# Pairing a minibinder with the strands of a peptidase E-like protein

This site on a peptidase E-like protein from Clostridiaceae posed a mixed chemical problem. Its strands presented backbone groups that need precisely aligned hydrogen-bond partners, among greasy side chains and beside loops carrying both kinds of charge. A binder had to accommodate all of these in one pose.

Target sequence: MVRNADVLWLAGGDTPTQFAYLESYGLIPCIREQKGVIIGMSAGSINMTKTAVCTLTCEHDELKIYEALGLVEFSVEPHFDKYNITKELLMISRKYPLHGICDDGAIICTNDSTSYIGDVFLIDRGHVTRV

Starting binder, 76 residues: GKKIYILIPDPSSSTEEGLVVPKPKDGEEEEPDEELARRLAEALVRLVRRYRKEGRKGPSLSDFMEAIEEELEREE

Structure prediction before any mutation:
């Protein structure tokens, strides 16, 4: 069976710059109303969240936190290294829980459920647990 | 509302930034379900795992898009 789903991609790059681009072109409402599948990759995954958390651990130039697309309610840390958990992530997680997505991991959200592939961790109040 | 969100890390070698990809053809839409969403996400993860096992740089955005298109065209 051939599937004909609409797919919108939010690619990588500089996370706050991508969001500023979306704002300046008036794309935020359109993306929020988009039916079908939206795939966020690295910077795109961070900007899909309600609260974008751009960490130094994830190699941003500075710690930056802002309201983003709000497609999912949680925040994410892409490229999470389960073998090297930084003080930054633990401290941030006391106010902003993070879903750490390892390089072989993925998070799938629908209106009613969240599911995971591979290694995904919840970093919350300084504790790290595999989801 | 049938909206599906898939969040993945990008392999660090991508140079494509801030890209919003045009949607596929009009009028032939099928609303996605959780089965399709899981198959798409698994295809992306499988591609990443293959590149890492082979010691390759990538995948690129176009490699990911190709994997999704192939999965959307797969017969049951």
């Amino acid at each position: 069976m051939v599937r004909n789903a609409d797919v919108l991609w939010l690619a990588g790059g500089d996370t706050p710059t991508q969001f500023a681009y979306l704002e300046s072109y008036g794309l935020i409402p359109c993306i929020r109303e988009q039916k079908g599948v939206i795939i966020g990759m690295s910077a795109g995954s961070i900007n899909m969240t309600k609260t974008a958390v751009c960490t130094l651990t994830c190699e941003h130039d500075e710690l930056k936190i802002y309201e983003a697309l709000g497609l999912v309610e949680f925040s994410v840390e892409p490229h999470f290294d389960k073998y090297n958990i930084t003080k930054e992530l633990l401290m941030i997680s006391r106010k902003y829980p993070l879903h750490g997505i390892c390089d072989d991991g993925a998070i799938i959200c629908t209106n009613d459920s969240t599911s995971y592939i591979g290694d995904v961790f919840l970093i919350d109040r300084g504790h790290v647990t595999r989801v | 509302g049938k909206k599906i969100y898939i969040l993945i890390p990008d392999p660090s070698s991508s140079t494509e930034e801030g890209l919003v990809v045009p949607k596929p053809k009009d009028g032939e839409e099928e609303e996605p379900d959780e089965e399709l969403a899981r198959r798409l996400a698994e295809a992306l993860v499988r591609l990443v795992r293959r590149y890492r096992k082979e010691g390759r740089k990538g995948p690129s955005l176009s490699d990911f898009m190709e994997a999704i298109e192939e999965e959307l065209e797969r017969e049951e």

In the starting model, the binder's first strand ran between target segments Gly36–Ser42 and Ile107–Cys109, while its two helices covered nearby hydrophobic surface. Every structure and binding effect here was computed rather than measured, and could be mistaken. Each variant was built on the running best and compared with it.

## The second strand and the helices

With Leu19Ile + Val20Tyr + Pro22Val, the binder was expected to bind more tightly. Its second strand had only grazed the target, but now Ile19 packed against target Leu10 and Leu22, while Tyr20 and Val22 made backbone hydrogen bonds to target Trp9 and Val7. All three new residues suit strands, and replacing proline frees a backbone NH, so better pairing was the likely cause. The set became the running best.

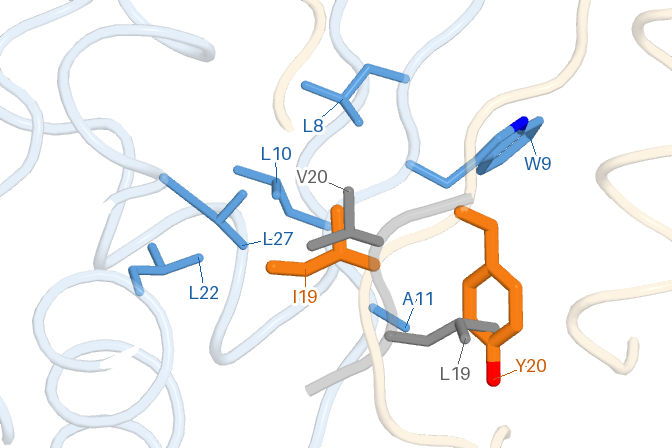
Leu19Ile and Val20Tyr near target Trp9, Leu10 and Leu22, with old side chains gray, new ones orange and target residues blue. Throughout, dashed lines are the polar contacts of just the one model drawn; some don't hold up in repeat predictions, and the text doesn't count them.

Predicted engagement of the target by the Arg52Glu + Met65Glu variant waned sharply. In the first helix, Arg52 had formed a salt bridge with target Asp104, whereas glutamate put a like charge near target Asp103. In the second, Glu65 lost methionine's packing on target Trp9. Either mismatch could have been costly, and neither was kept.

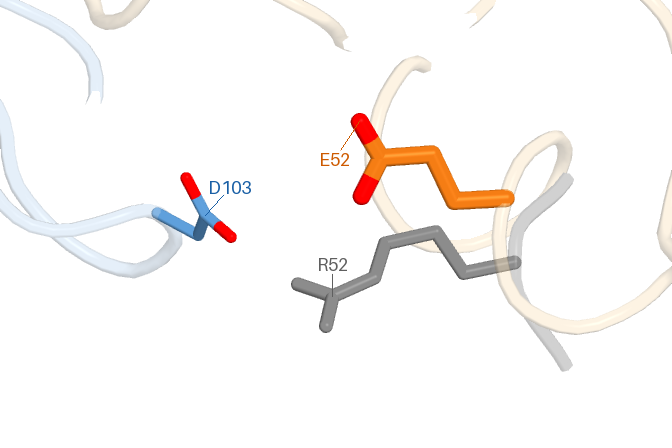
Arg52Glu near target Asp103, with the old binder laid onto the new pose.

Glu28Ser + Glu34Asn + Met65Trp seemed, in the model, to diminish affinity greatly. Binder loop position 28 had hardly touched the target anyway. Asn34 still rested on target Thr110 but lacked glutamate's hydrogen bond to target Ser113, and Trp65 made no lasting contact, perhaps being too bulky to settle against target Trp9.

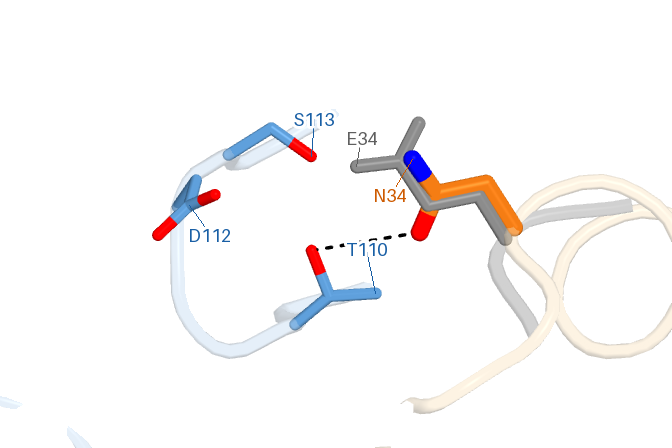
Glu34Asn beside target Thr110, Asp112 and Ser113.

## The first strand and its surroundings

With Ile4Pro + Tyr20Val + Ala37Leu, the binder was expected to bind far less tightly. Ile4 had paired with the backbone of target Gly36 and Ile38, a role that proline, lacking an NH, cannot fully play. The pose changed: binder Val20 now paired with target Gly40, and helical Leu37 met target Val37 and Ile108. These new contacts probably reflected a displaced binder more than any local gain.

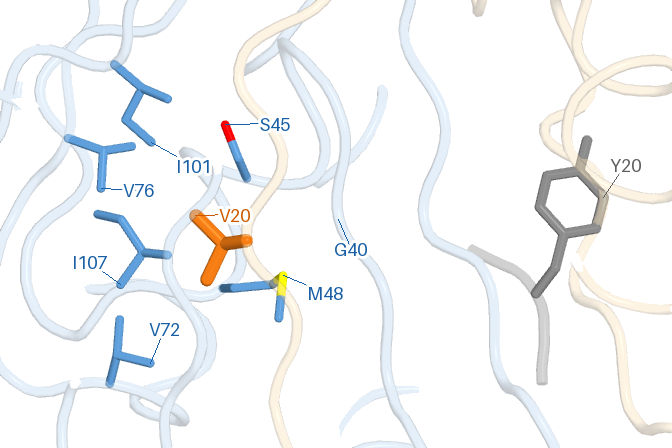
Tyr20Val near target Gly40, Ser45 and Met48, with the old binder laid onto the new pose.

Modelled engagement by the Leu7Met + Ala37Val + Glu75Lys variant fell steeply. Met7 kept leucine's contacts and also reached target Phe74, while binder positions 37 and 75 stayed marginal. Nearby, binder Ile4 lost its bond to target Gly36 and its packing on target Val37. The strand may have been disturbed, but the contacts did not identify the responsible substitution.

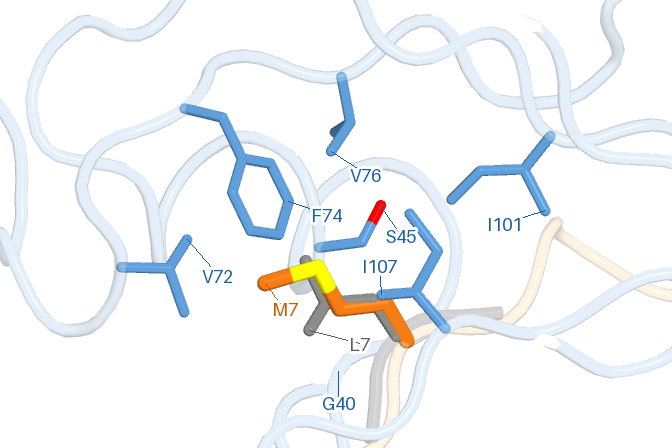
Leu7Met among target Ser45, Val72, Phe74 and Ile107.

Glu29Asn + Glu34Asp + Val45Tyr appeared to diminish predicted affinity severely. Asn29 removed a like charge near target Asp6, and Tyr45 extended valine's packing on target Asp104 and Ile117 to Gly118. However, the shorter Asp34 lost the hydrogen bond to target Ser113, and binder Pro11 left target Asp103. The large ring may have crowded the first helix.

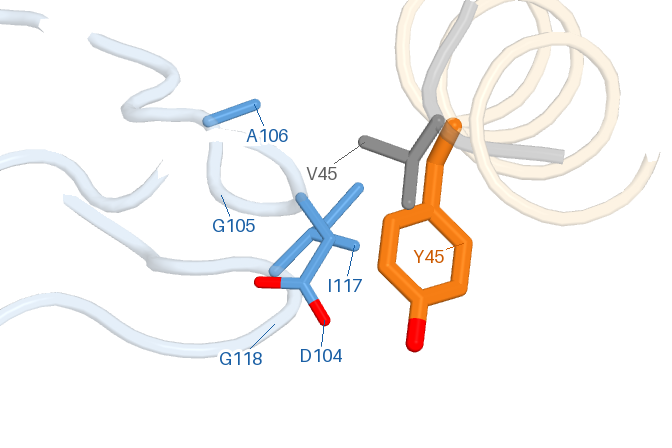
Val45Tyr beside target Asp104, Ile117 and Gly118.

With Glu73Arg + Arg74Gln, the binder was expected to bind about as tightly as before. These positions at the end of its second helix had only brushed target Met1 and Val2, and now made no stable contact. Several contacts with target Arg3 also vanished, suggesting that this edge contributed little. The running best stayed.

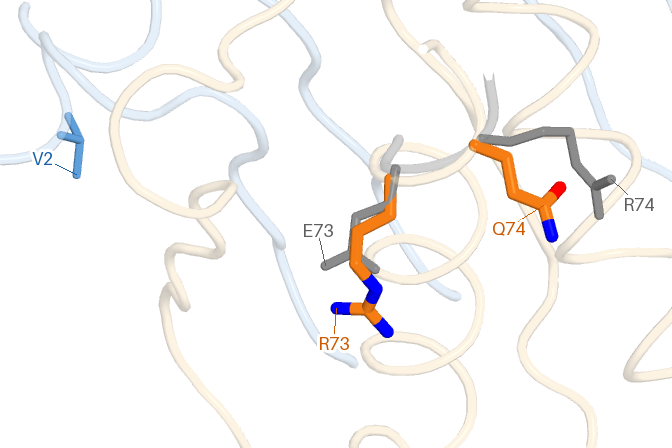
Glu73Arg and Arg74Gln near target Val2.

Predicted engagement by the Tyr5Arg + Met65Phe variant intensified. Arg5 retained the backbone bond to target Cys109 and tyrosine's packing on target Ile38, Met48, Leu71 and Val72, while adding hydrogen bonds to the backbone of target Gln34 and Gly36. Arginine can lay its aliphatic stem against hydrophobic residues and offer its tip to carbonyls. Phe65 preserved packing on target Trp9, where glutamate and tryptophan had not. Both were carried forward, their separate contributions unknown.

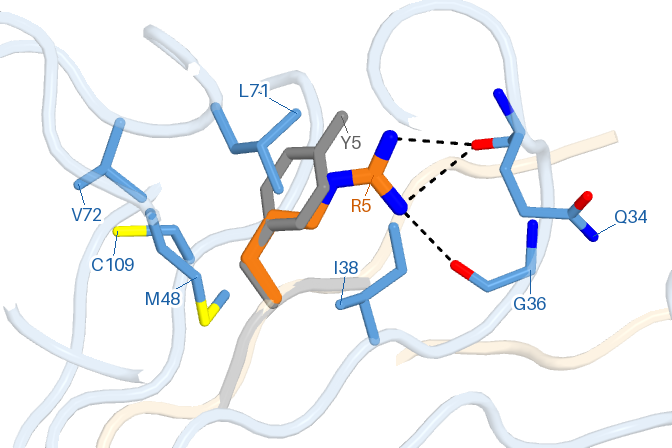
Tyr5Arg among target Gln34, Gly36, Ile38, Met48, Leu71 and Val72.

Ile4Tyr + Glu17Gly + Ile68Val seemed to enhance computed affinity. Tyr4 kept the backbone pairing and spread its packing from target Val37 to Gly36 and Thr110. Loop residue Gly17 gave up glutamate's contact with target Gly13, and Val68 covered target Val7 and Trp9 as isoleucine had. The broader aromatic surface was a plausible contributor, though it was not tested alone. This became the running best.

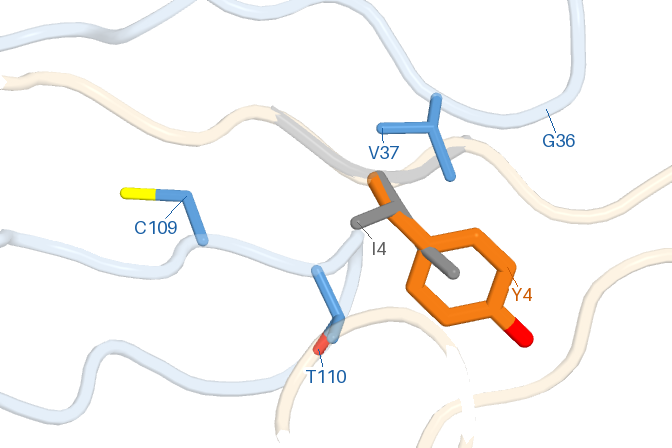
Ile4Tyr beside target Gly36, Val37 and Thr110.

## The ends of the first strand and the helical face

With Pro9Ser + Phe64Tyr + Ala67Val, the binder was expected to bind much less tightly. Ser9, just past the first strand, exchanged proline's packing on target His79 and Asp103 for hydrogen bonds to His79. Tyr64 lost phenylalanine's contacts with target Trp9 and Met41, and binder Ile8 came away from target Trp9 and Ile39. Position 67 made no firm contact either way, but valine is a poorer helix former than alanine and may have unsettled the second helix.

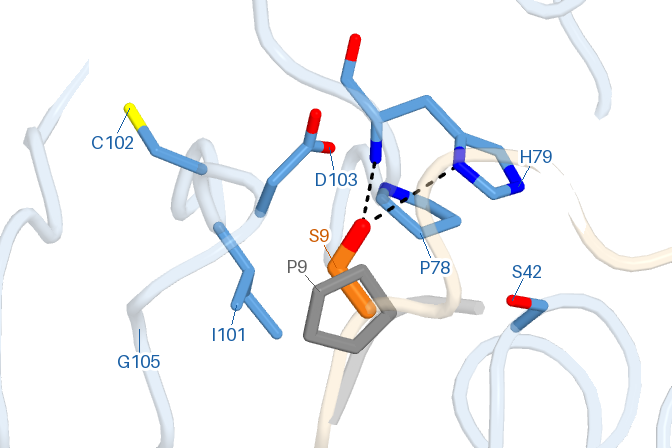
Pro9Ser beside target Pro78, His79 and Ile101.

Predicted engagement by the Lys3Arg + Pro9Ser + Phe64Tyr variant persisted essentially unchanged. Arg3 lost lysine's hydrogen bond to the backbone of target Arg32 and lay against the like-charged target Lys35. Ser9 hydrogen-bonded to target His79 and Asp103, and this time Tyr64 kept its packing on target Trp9 and Met41. Ser9 and Tyr64 could therefore be accommodated, pointing to Ala67Val as the likelier problem in the previous variant. Nothing was adopted.

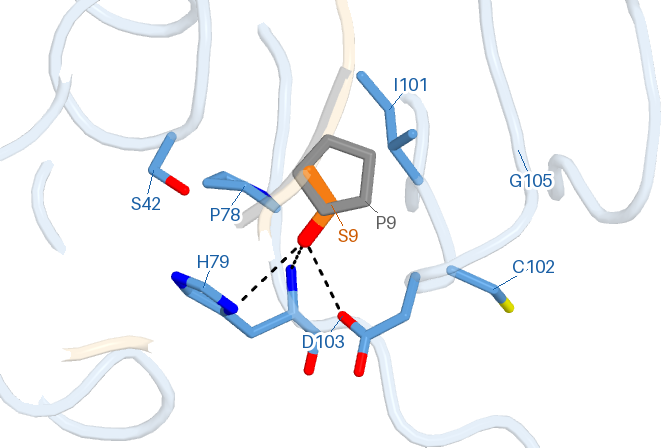
Pro9Ser near target Pro78, His79, Ile101 and Asp103.

Lys3Arg + Lys23Arg + Phe64Tyr seemed to diminish modelled affinity. Arg3 held the bond to target Arg32 and gained a backbone bond to target Asn111, while Tyr64 packed as phenylalanine had. In the loop after the second strand, however, Lys23 had formed a salt bridge with target Asp6, which Arg23 scarcely reached.

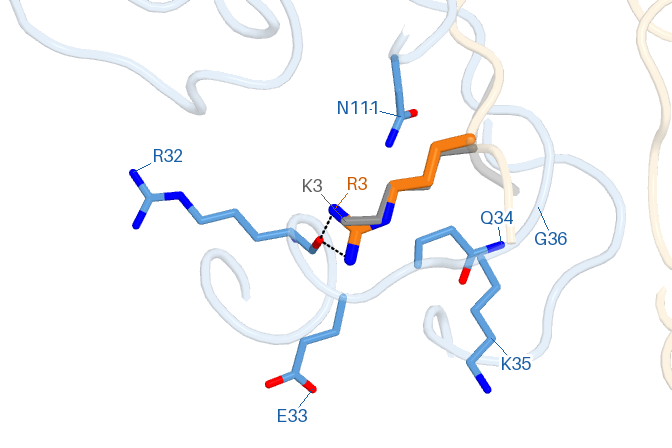
Lys3Arg near target Arg32, Lys35 and Asn111.

With only Lys3Arg + Phe64Tyr, the binder was expected to bind about as tightly as the running best, which was retained. Arg3 rested on target Lys35 without the bond to target Arg32, and Tyr64 still covered target Trp9 and Met41. Because this variant differed from the preceding one only at binder position 23, it implicated Lys23Arg in that loss, even though the charge had been conserved.

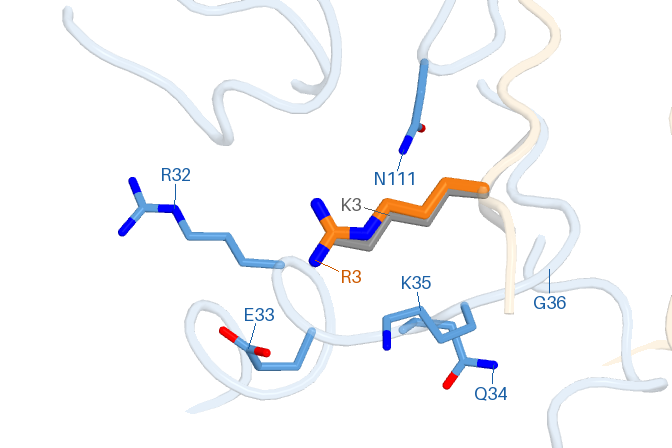
Lys3Arg beside target Arg32 and Lys35.

Computed engagement by the Lys3Arg + Lys57Pro variant waned. Arg3 again lost the bond to target Arg32 and sat near target Lys35, an arrangement tolerated earlier. Position 57, in the loop between the binder's helices, had no persistent target contact before or after. The contacts did not explain the decline, although proline may have restricted that loop.

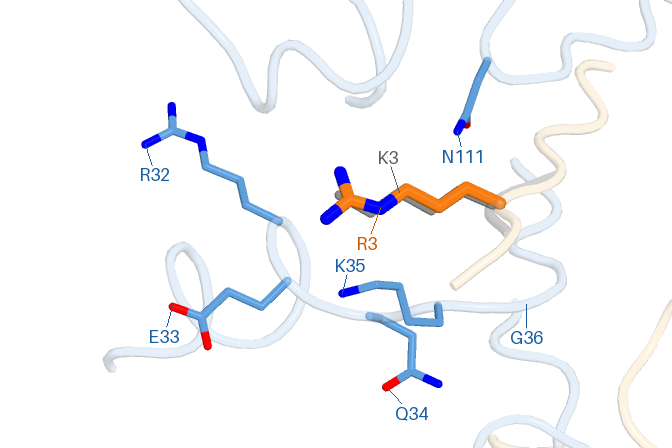
Lys3Arg near target Arg32, Gln34 and Lys35.

Lys3Arg + Lys23Arg + Leu44Val appeared to cut predicted affinity sharply. Arg3 bonded to target Arg32 and Asn111. Arg23 kept the salt bridge to target Asp6 here, though it approached target Arg3, so a broken bridge could not be the whole story at that position. In the first helix, Val44 touched target Trp9 but no longer reached target Ile39 as leucine had, and binder Lys2 and Tyr4 lost their bonds to target Gly36. Poorer hydrophobic filling probably added to the cost of Arg23.

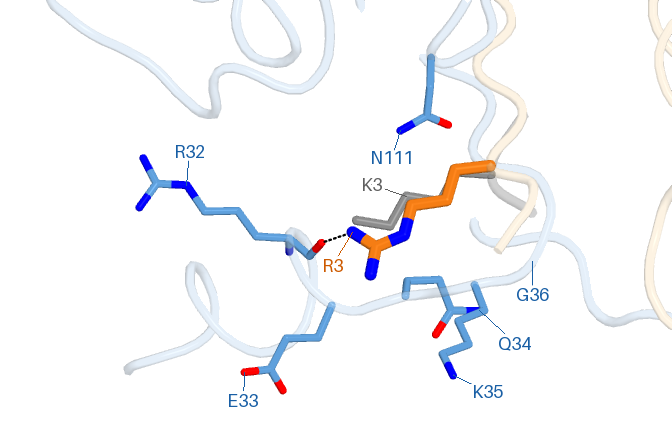
Lys3Arg among target Arg32, Lys35, Gly36 and Asn111.

## Side-chain size and charge along the first strand

With Ile8Val + Lys23Arg, the binder was expected to bind far less tightly. Val8 preserved the backbone bonds to target Gly40 and Ser42 and the packing on target Met41 and Ala106, but lost isoleucine's reach to target Trp9 and Ile39. Arg23 again kept its salt bridge to target Asp6. The decline exceeded that first seen with Arg23, suggesting that a single missing carbon at position 8 mattered.

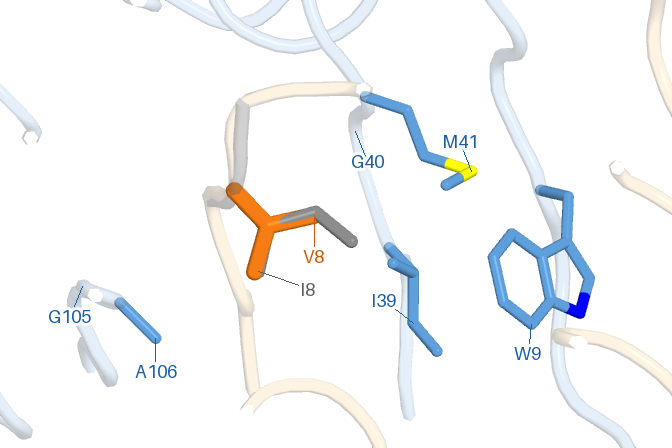
Ile8Val among target Trp9, Ile39, Met41 and Ala106.

Predicted engagement by the Lys2Leu + Tyr4Trp variant dropped markedly. Both binder positions lost their backbone bonds to target Gly36. Trp4 packed on target Ile108 and Thr110, abandoning tyrosine's contacts with target Gly36 and Val37, and binder Arg5 lost its bonds to target Gln34 and Gly36. The larger ring may have pried this end of the strand away, though Leu2 could share the responsibility.

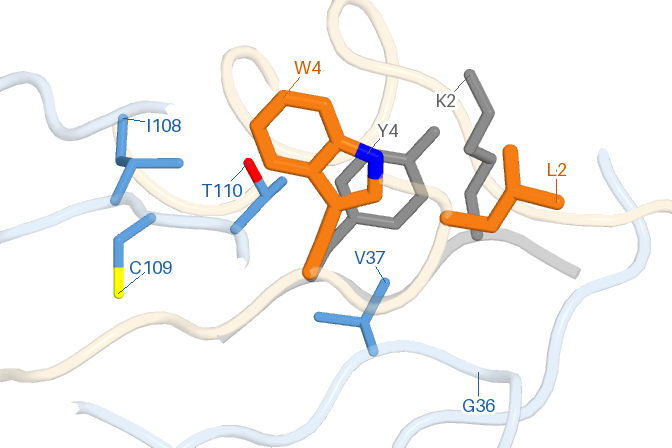
Lys2Leu and Tyr4Trp near target Gly36, Val37, Ile108 and Thr110.

Gly1Met + Pro9Glu seemed to diminish modelled affinity greatly. Glu9 hydrogen-bonded to target His79, as serine had, but lost proline's packing on target Ile101 and brought a negative charge close to target Asp103. At the binder's terminus, Met1 packed on target Lys35, which glycine had only skimmed, while binder Lys2 and Tyr4 lost their bonds to target Gly36. Both repulsion and a frayed strand were plausible causes.

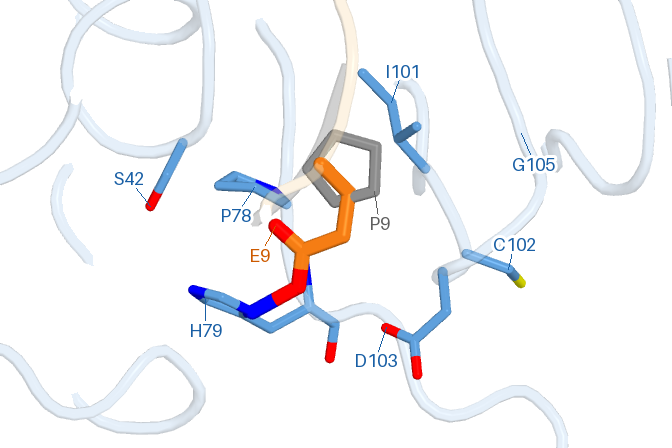
Pro9Glu beside target Pro78, His79 and Asp103.

With Ile6Gly + Ile8Glu, the binder was expected to bind much less tightly. Both isoleucines had packed on target Ile39 and paired with the target backbone between Ile38 and Ser42. In the altered pose that resulted, Gly6 had no steady contact and Glu8 only brushed target Ala11 and Gly12. Removing one hydrophobic side chain and charging the other probably left the strand without its anchor.

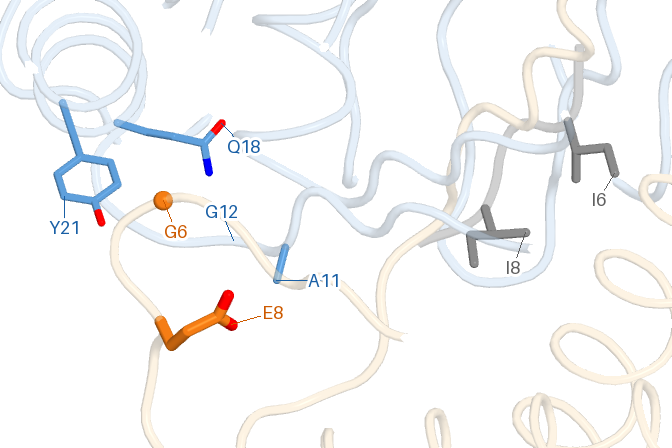
Ile6Gly and Ile8Glu with target Ala11, Gly12, Gln18 and Tyr21, the old binder laid onto the new pose.

## The assembled interface

The best design carried Ile4Tyr + Tyr5Arg + Glu17Gly + Leu19Ile + Val20Tyr + Pro22Val + Met65Phe + Ile68Val. It was predicted to bind far better than the starting binder, and its interface was modelled with confidence.

Final binder: GKKYRILIPDPSSSTEGGIYVVKPKDGEEEEPDEELARRLAEALVRLVRRYRKEGRKGPSLSDFFEAVEEELEREE

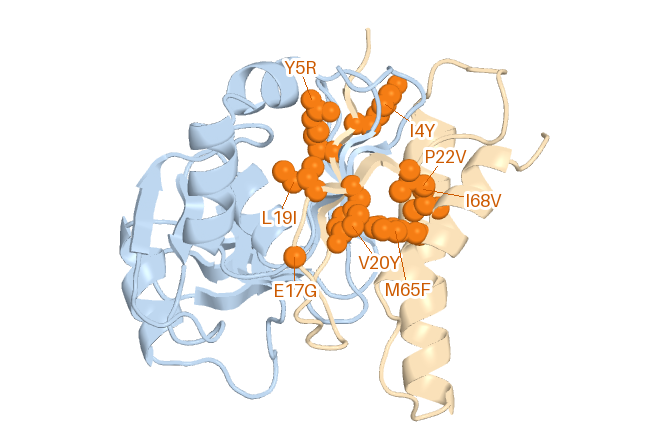
The final complex, with the target pale blue, the binder pale orange and side chains that differ from the start as orange spheres.

The predictions favored a binder with two paired strands. The first, with adjoining Lys2, bonded along target Gly36–Ser42 and to target Ile107 and Cys109. Its preferred side chains were tyrosine at position 4, arginine at 5, isoleucine at 6 and 8, and leucine at 7. The second paired with target Val7 and Trp9 and favored strand-forming residues: Ile19, Tyr20 and Val22.

Around target Trp9, Ile39 and Met41, the models favored closely fitted hydrophobic groups: binder Ile8, Leu44, Phe65 and Val68, with phenylalanine or tyrosine at 64. At the rim, they favored binder Lys23 opposite target Asp6, binder Arg49 and Arg52 opposite target Asp104, and proline or serine at binder position 9.

The things to avoid were proline or glycine within the first strand, acidic residues near target Asp103 or on the hydrophobic face, shorter side chains at binder positions 8 and 44, tryptophan at 4 or 65, and arginine at 23. Because the substitutions came in groups, most of these preferences remained inferences about predicted binding.